Scientist: A tryptophan on one of its helices marks this site on the bacterial protein NinB. We start from a 64-residue minibinder with two helices.

NinB, the target: MAEKRRFVIRSREIAERAAEFVRGLPIRERPLEVVVRPHKSKRSLEQNAYYWQLIGEIADFMGDDKRSVSLEMKARFLEPVKIVRLSDGSQAAIYPSTADMTVKELAAFCEMIEAFAIRELGFVRMVA

Starting binder: NEEEEEEKVLEAHPGDMKETAAQFKSILKKADPKERKEILEAFKEIFEKQIQYQKDYLEEIAEQ

Here is the predicted structure of the unmutated complex.
Amino acid sequence: MAEKRRFVIRSREIAERAAEFVRGLPIRERPLEVVVRPHKSKRSLEQNAYYWQLIGEIADFMGDDKRSVSLEMKARFLEPVKIVRLSDGSQAAIYPSTADMTVKELAAFCEMIEAFAIRELGFVRMVA
Amino acid sequence: NEEEEEEKVLEAHPGDMKETAAQFKSILKKADPKERKEILEAFKEIFEKQIQYQKDYLEEIAEQ
């Protein structure tokens, strides 16, 4: 597999180097692709892992399924992505993945979950 | 403290993927047939973002 060239655009200088690199790319019969997308840091990945650890601890405390606890927290604190009609005429909400949230959004969500669990559920963290 | 030095290797976030799959199955099973395309598209977008999340992580650790 050919190696990819990757630039994390943290400054104008890096952006300029990326532009120069693209300008120098060869024109080939099989064309090259340039992809620009938001960079996710390792801290955002660690924050998502923390979310599922927190949900798991709450689920264990309640004796409940972690996916049910996660969806309940989303229903309490997040806006649904879409609301759809069921065959019986009622509605169901589709909630976002935590993988689609920013680090700041996910951290705030985790804080709301923990505060709710402590205050309303009597949750106590299992920390040695 | 050196929290950035101790990087946690994510084994894929099965909770996130499984939760989305459970939502999809439950809603699609009970959905008005007229809603089917819209539901499929909404969940396709969610799954694509989850896959991209994992791909971005793997690329990030490969850069180190």
């Amino acid at each position: 597999m050919a190696e990819k060239r990757r630039f994390v655009i943290r400054s104008r200088e890096i952006a300029e180097r990326a532009a120069e690199f693209v300008r120098g790319l060869p024109i080939r019969e099989r064309p090259l692709e340039v992809v620009v997308r938001p960079h996710k840091s390792k801290r955002s990945l660690e924050q998502n892992a923390y979310y599922w650890q927190l949900i798991g601890e709450i689920a264990d405390f309640m004796g409940d399924d972690k996916r049910s606890v996660s969806l309940e927290m989303k229903a309490r604190f997040l806006e649904p992505v879409k609301i759809v009609r069921l065959s019986d005429g009622s509605q169901a909400a589709i909630y976002p993945s935590t993988a689609d949230m920013t680090v700041k959004e996910l951290a705030a969500f985790c804080e709301m979950i923990e505060a709710f669990a402590i205050r309303e559920l009597g949750f106590v963290r299992m920390v040695a | 403290n050196e929290e950035e030095e101790e990087e946690k290797v994510l084994e894929a976030h099965p909770g996130d993927m499984k939760e989305t799959a459970a939502q999809f199955k439950s809603i699609l099973k009970k959905a008005d047939p007229k809603e089917r395309k819209e539901i499929l598209e909404a969940f396709k977008e969610i799954f694509e973002k989850q896959i991209q999340y994992q791909k971005d992580y793997l690329e990030e650790i490969a850069e180190q």

What holds them together?

Colleague: The binder's first helix lies against target Trp52, its loop meets a target strand at Arg85, and its second helix runs past target Ser97 and Asp100. All structures and outcomes here are computed, with no experimental check. Each candidate mutates the best binder so far, the template, and is compared with it.

Scientist: What do Glu19Asp and Glu59Thr do?

Colleague: Predicted binding is reduced. Glu19 touches target Trp52, Arg67 and Leu71, hydrogen-bonds to Ser70 and forms a salt bridge with Lys74. The shorter aspartate may not reach them all, while threonine cannot replace Glu59's bridge to target Arg37. No reliable pose emerges to check this.

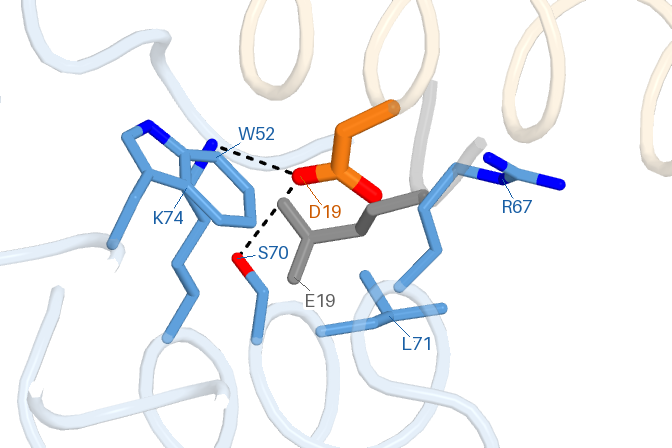
Glu19Asp near target Trp52, Ser70 and Lys74, with the old side chain gray, the new one orange and target residues blue. Here and below, any dashes link polar atoms that lie close in one sampled model; only those that persist from model to model count as bonds in the text.

Scientist: And Ile27Leu, Ile39Leu and Glu60Trp?

Colleague: Predicted binding is greatly reduced. Ile27 rests on target Ala92 and Ile94, and Ile39 on Val84. Leucine branches differently and may fit these strands poorly, though the bulky tryptophan at peripheral position 60 could also be responsible. The new pose is uncertain.

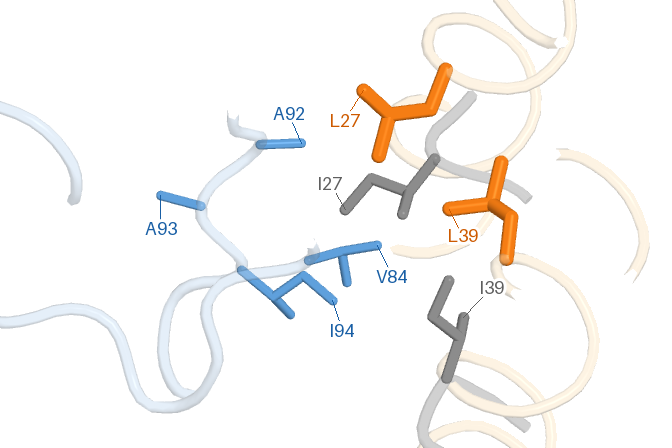
Ile27Leu and Ile39Leu near target Val84, Ala92 and Ile94.

Scientist: What about Lys8Arg, Tyr53Leu and Asp56Trp?

Colleague: They leave predicted binding essentially unchanged, so the template stays. Arg8 gains hydrogen bonds to target Ser44 and Asp100. Leu53 keeps target Ala99 but loses Lys40, which Trp56 now touches, giving up Asp56's bridge to Arg37. Gains and losses may cancel.

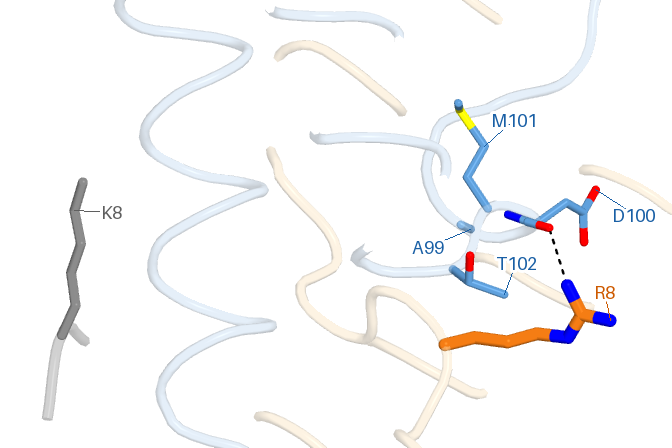
Lys8Arg overlaid near target Ala99, Asp100 and Thr102.

Scientist: Glu35Arg, Phe43Arg and Glu60Asp?

Colleague: Predicted binding is sharply reduced, and the binder cannot be placed reliably. Glu35 pairs with target Arg85, so arginine there could repel it. Phe43 covers target Ile94, a nonpolar surface that probably suits a charge poorly. Glu60 has little contact to lose.

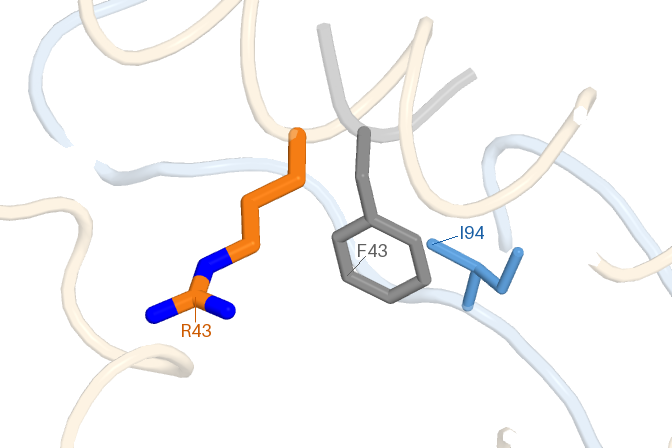
Phe43Arg overlaid beside target Ile94.

Scientist: How do Lys8Glu, Asp32Ser and Tyr57Phe fare?

Colleague: This candidate has reduced predicted binding. Serine cannot keep Asp32's salt bridge to target Arg85, a plausible cost. Lys8 has no lasting contact, and Tyr57 leans on target Leu45, as phenylalanine might too. With the pose unresolved, the cause stays open.

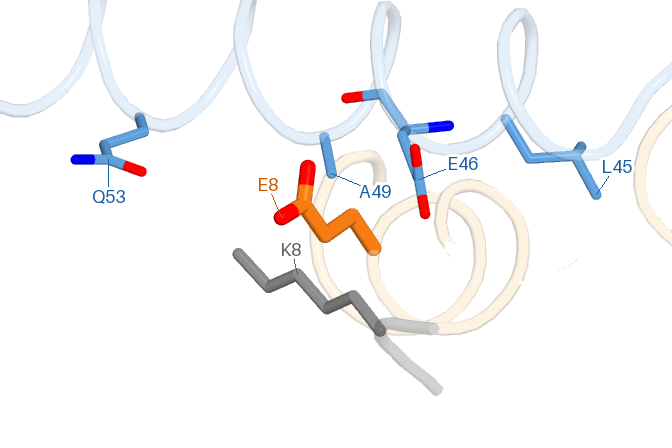
Lys8Glu overlaid near target Leu45, Glu46 and Ala49.

Scientist: What happens with Glu5Arg, Gly15Asp and Lys30Arg?

Colleague: Predicted binding is greatly improved, and this becomes the template. Where Gly15 only grazed target Trp52, Asp15 packs against it and forms a salt bridge with Lys66. Arg30 keeps lysine's contacts with target Leu86 and Ser87, and Arg5 just reaches Glu46. The binder also shifts, bringing its Glu2, Val9 and Ala12 against target Lys42, Glu46 and Ala49, respectively. Asp15 is an appealing explanation, but it is not isolated.

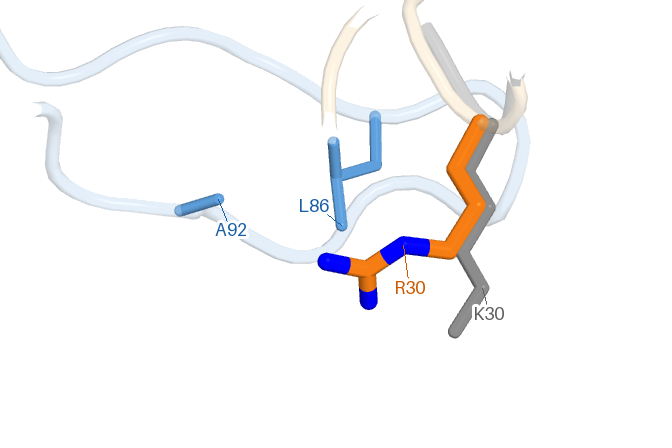
Lys30Arg beside target Leu86 and Ala92.

Scientist: From there, Glu2Asp, Ile27Met and Glu63Asp?

Colleague: Predicted binding is much reduced, with no dependable pose. Shortening the glutamates could strain their bridges to target Lys42 and Arg6, and flexible methionine may sit less snugly than isoleucine on target Ala92 and Ile94.

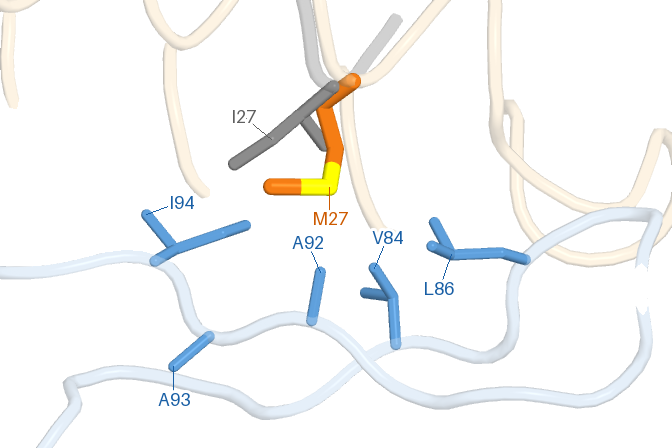
Ile27Met near target Leu86, Ala92 and Ile94.

Scientist: Glu2Ala, Ala12Met and Ile46Val?

Colleague: Again, predicted binding is heavily reduced. Ala12 sits against target Ala49 and Trp52, where methionine may not fit. Ala2 cannot bridge to target Lys42, while Ile46 only skims the target. The placement is too uncertain to confirm any crowding.

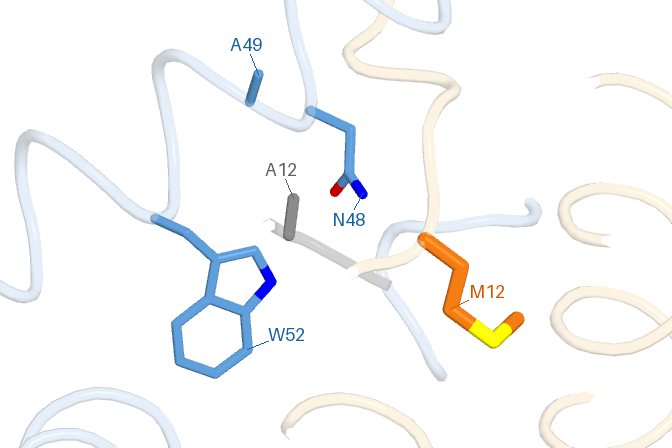
Ala12Met overlaid near target Asn48, Ala49 and Trp52.

Scientist: What about Lys18Glu with Tyr53Ile?

Colleague: The pair reduces predicted binding. Glu18 turns a like-charge encounter with target Arg67 into a salt bridge, but Ile53 keeps only Ala99, losing tyrosine's contacts with target Lys40 and Leu45. The binder shifts and its Glu2 loses target Lys42. A new salt bridge evidently guarantees nothing.

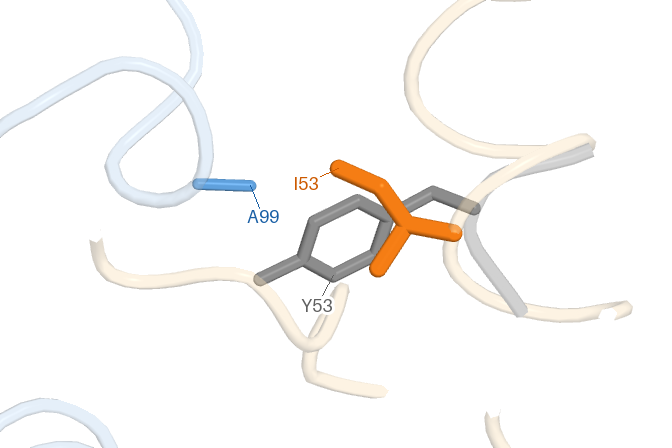
Tyr53Ile overlaid beside target Ala99.

Scientist: And Arg30Gly with Ile46Pro?

Colleague: Predicted binding is drastically reduced, and no pose is trustworthy. Glycine removes the side chain lying on target Leu86 and may loosen the backbone that hydrogen-bonds to Ser87. Ile46 makes little contact, but proline could break the binder's second helix.

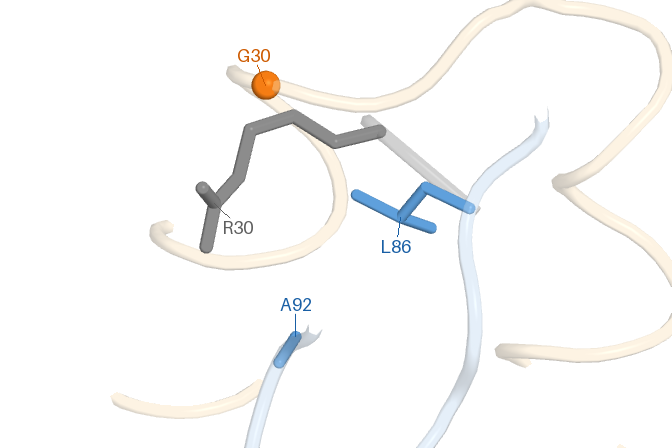
Arg30Gly near target Leu86 and Ala92.

Scientist: How about Asp16Asn, Gln50Glu and Tyr57Asp?

Colleague: These improve predicted binding and carry forward. Asn16 keeps aspartate's hydrogen bonds to target Asn48, Trp52 and Thr98 and adds Ser97, perhaps because an amide can both donate and accept. Glu50 retains target Ser97 and adds Ala99, while Asp57 still touches Leu45. Glu2's bridge to target Lys42 disappears, so it seems dispensable.

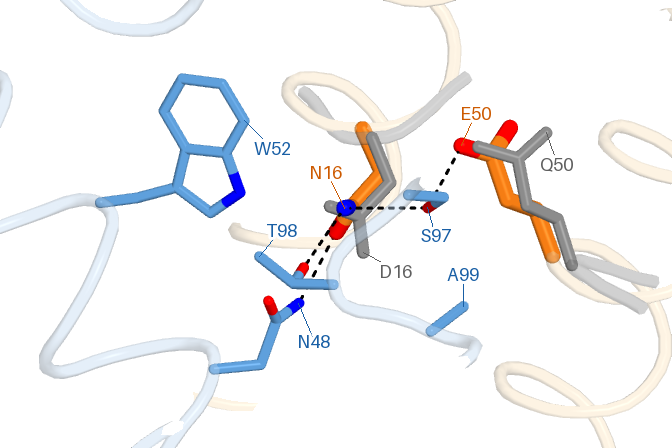
Asp16Asn and Gln50Glu among target Asn48, Trp52, Ser97 and Thr98.

Scientist: Ala22Pro and Ile27Ala?

Colleague: Predicted binding is severely reduced, leaving the pose undetermined. Ala22 has no stable target contact, but proline could kink the binder's first helix. Alanine at 27 is probably too short to reach target Ile94 as isoleucine does.

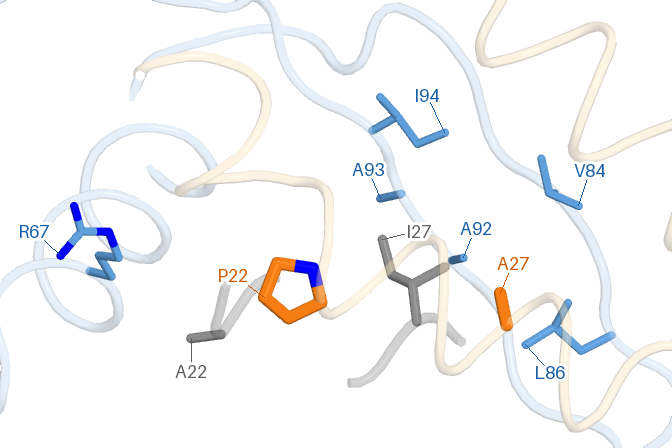
Ala22Pro and Ile27Ala near target Arg67, Ala92 and Ile94.

Scientist: What comes of Glu60Leu and Ile61Val?

Colleague: Reduced predicted binding. Position 60 leaves target Lys42 and Leu45 for Val22, Val34 and Val36, and position 61 moves from the edge of Leu45 to Lys4 and Val35. Meanwhile binder Ala12 loses target Asn48, and Ile27 loses Ile94. The nonpolar tail may favor another patch at the main site's expense.

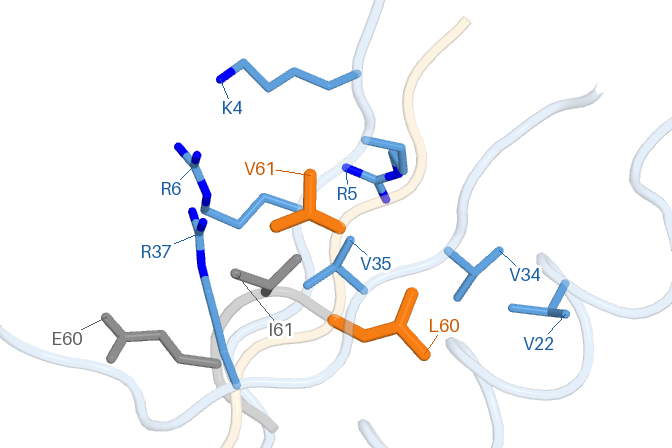
Glu60Leu and Ile61Val overlaid near target Lys4, Val22, Val34 and Val35.

Scientist: And Pro14Ser with Tyr53Ile?

Colleague: Predicted binding is improved, making this the template. Ile53 keeps target Ala99 and trades Lys40 and Asn48 for Asp100. Neither residue at 14 holds a target contact, and some contacts vanish, including Asn16's bond to target Ser97, so contacts hardly explain the gain. Serine may relax the first helix. Tyr53Ile also appeared in a candidate that fared worse, so its companions or the template probably matter.

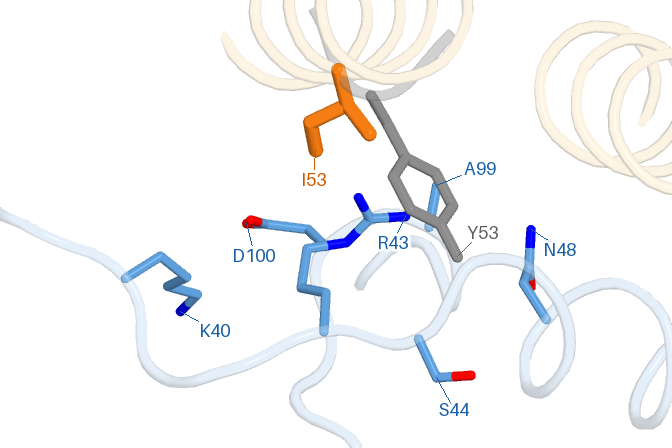
Tyr53Ile near target Lys40, Asn48, Ala99 and Asp100.

Scientist: Ile27Asn and Phe47Met?

Colleague: Together they reduce predicted binding. Ile27 packs against target Ala92, whereas polar Asn27 only brushes that largely nonpolar surface. Neither residue at 47 engages the target, though the swap could affect the binder's own packing.

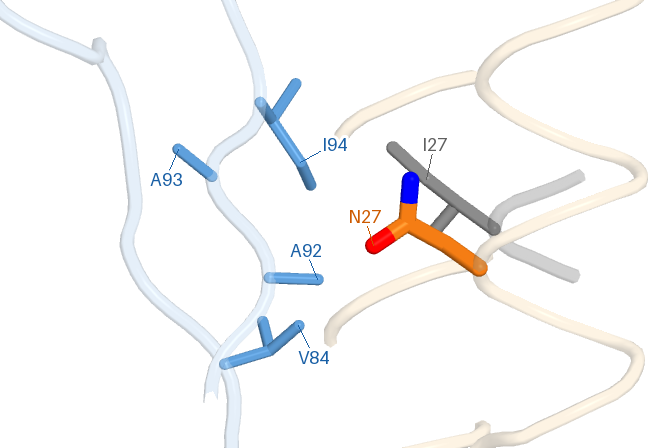
Ile27Asn near target Val84, Ala92 and Ile94.

Scientist: What about Asp15Val, Asn16Ile and Arg30Tyr?

Colleague: Predicted binding is strongly reduced. Val15 still touches target Trp52 but loses the Lys66 bridge. Ile16 keeps only target Ala99, giving up Trp52 and the hydrogen bonds to Asn48 and Thr98. Tyr30 retains the backbone bonds to target Ser87 but leaves Leu86. Binder Arg5 and Ala12 lose contacts too. The surroundings of Trp52 appear to need polar partners.

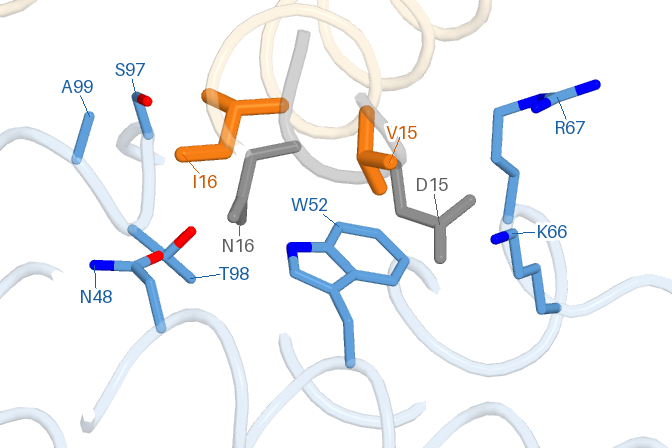
Asp15Val and Asn16Ile near target Asn48, Trp52, Lys66 and Thr98.

Scientist: Which design is best overall?

Colleague: The one carrying Glu5Arg, Pro14Ser, Gly15Asp, Asp16Asn, Lys30Arg, Gln50Glu, Tyr53Ile and Tyr57Asp. Its predicted binding is greatly improved over the start, and its interface is modelled with confidence.

Final binder: NEEEREEKVLEAHSDNMKETAAQFKSILKRADPKERKEILEAFKEIFEKEIQIQKDDLEEIAEQ

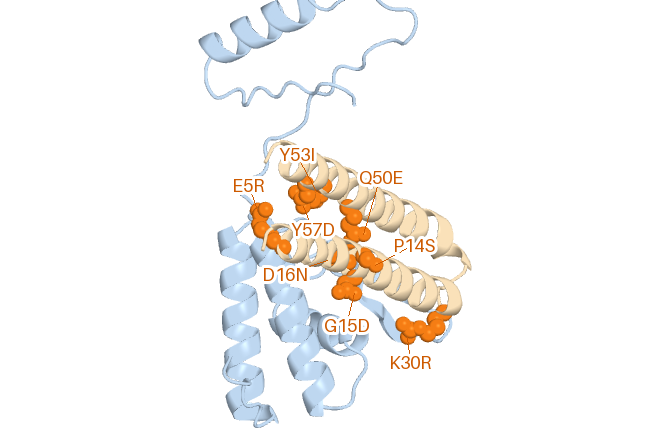
The final complex, with the target pale blue, the binder pale orange and side chains that differ from the start as orange spheres.

Scientist: So what does this target want?

Colleague: Mutations came in groups, so single preferences are inferences. Around target Trp52, the predictions favor a small residue at binder position 12 and polar side chains that also pack: Asp15 for target Lys66, Asn16 for Asn48 and Thr98, and Glu19 for Ser70 and Lys74.

Along the target's strands, they favor nonpolar Ile27, Ile39 and Phe43, a long side chain at 30 over target Leu86, and acids at 32 and 35 beside target Arg85. Elsewhere, binder Glu50 hydrogen-bonds to target Ser97, while Arg5, Lys49 and Asp57 pair with target Glu46, Asp100 and Arg43.

They argue against prolines within the helices, bulk at 12, nonpolar replacements at 15, 16 and 60, and replacing Ile27, since every candidate that changed it has reduced predicted binding.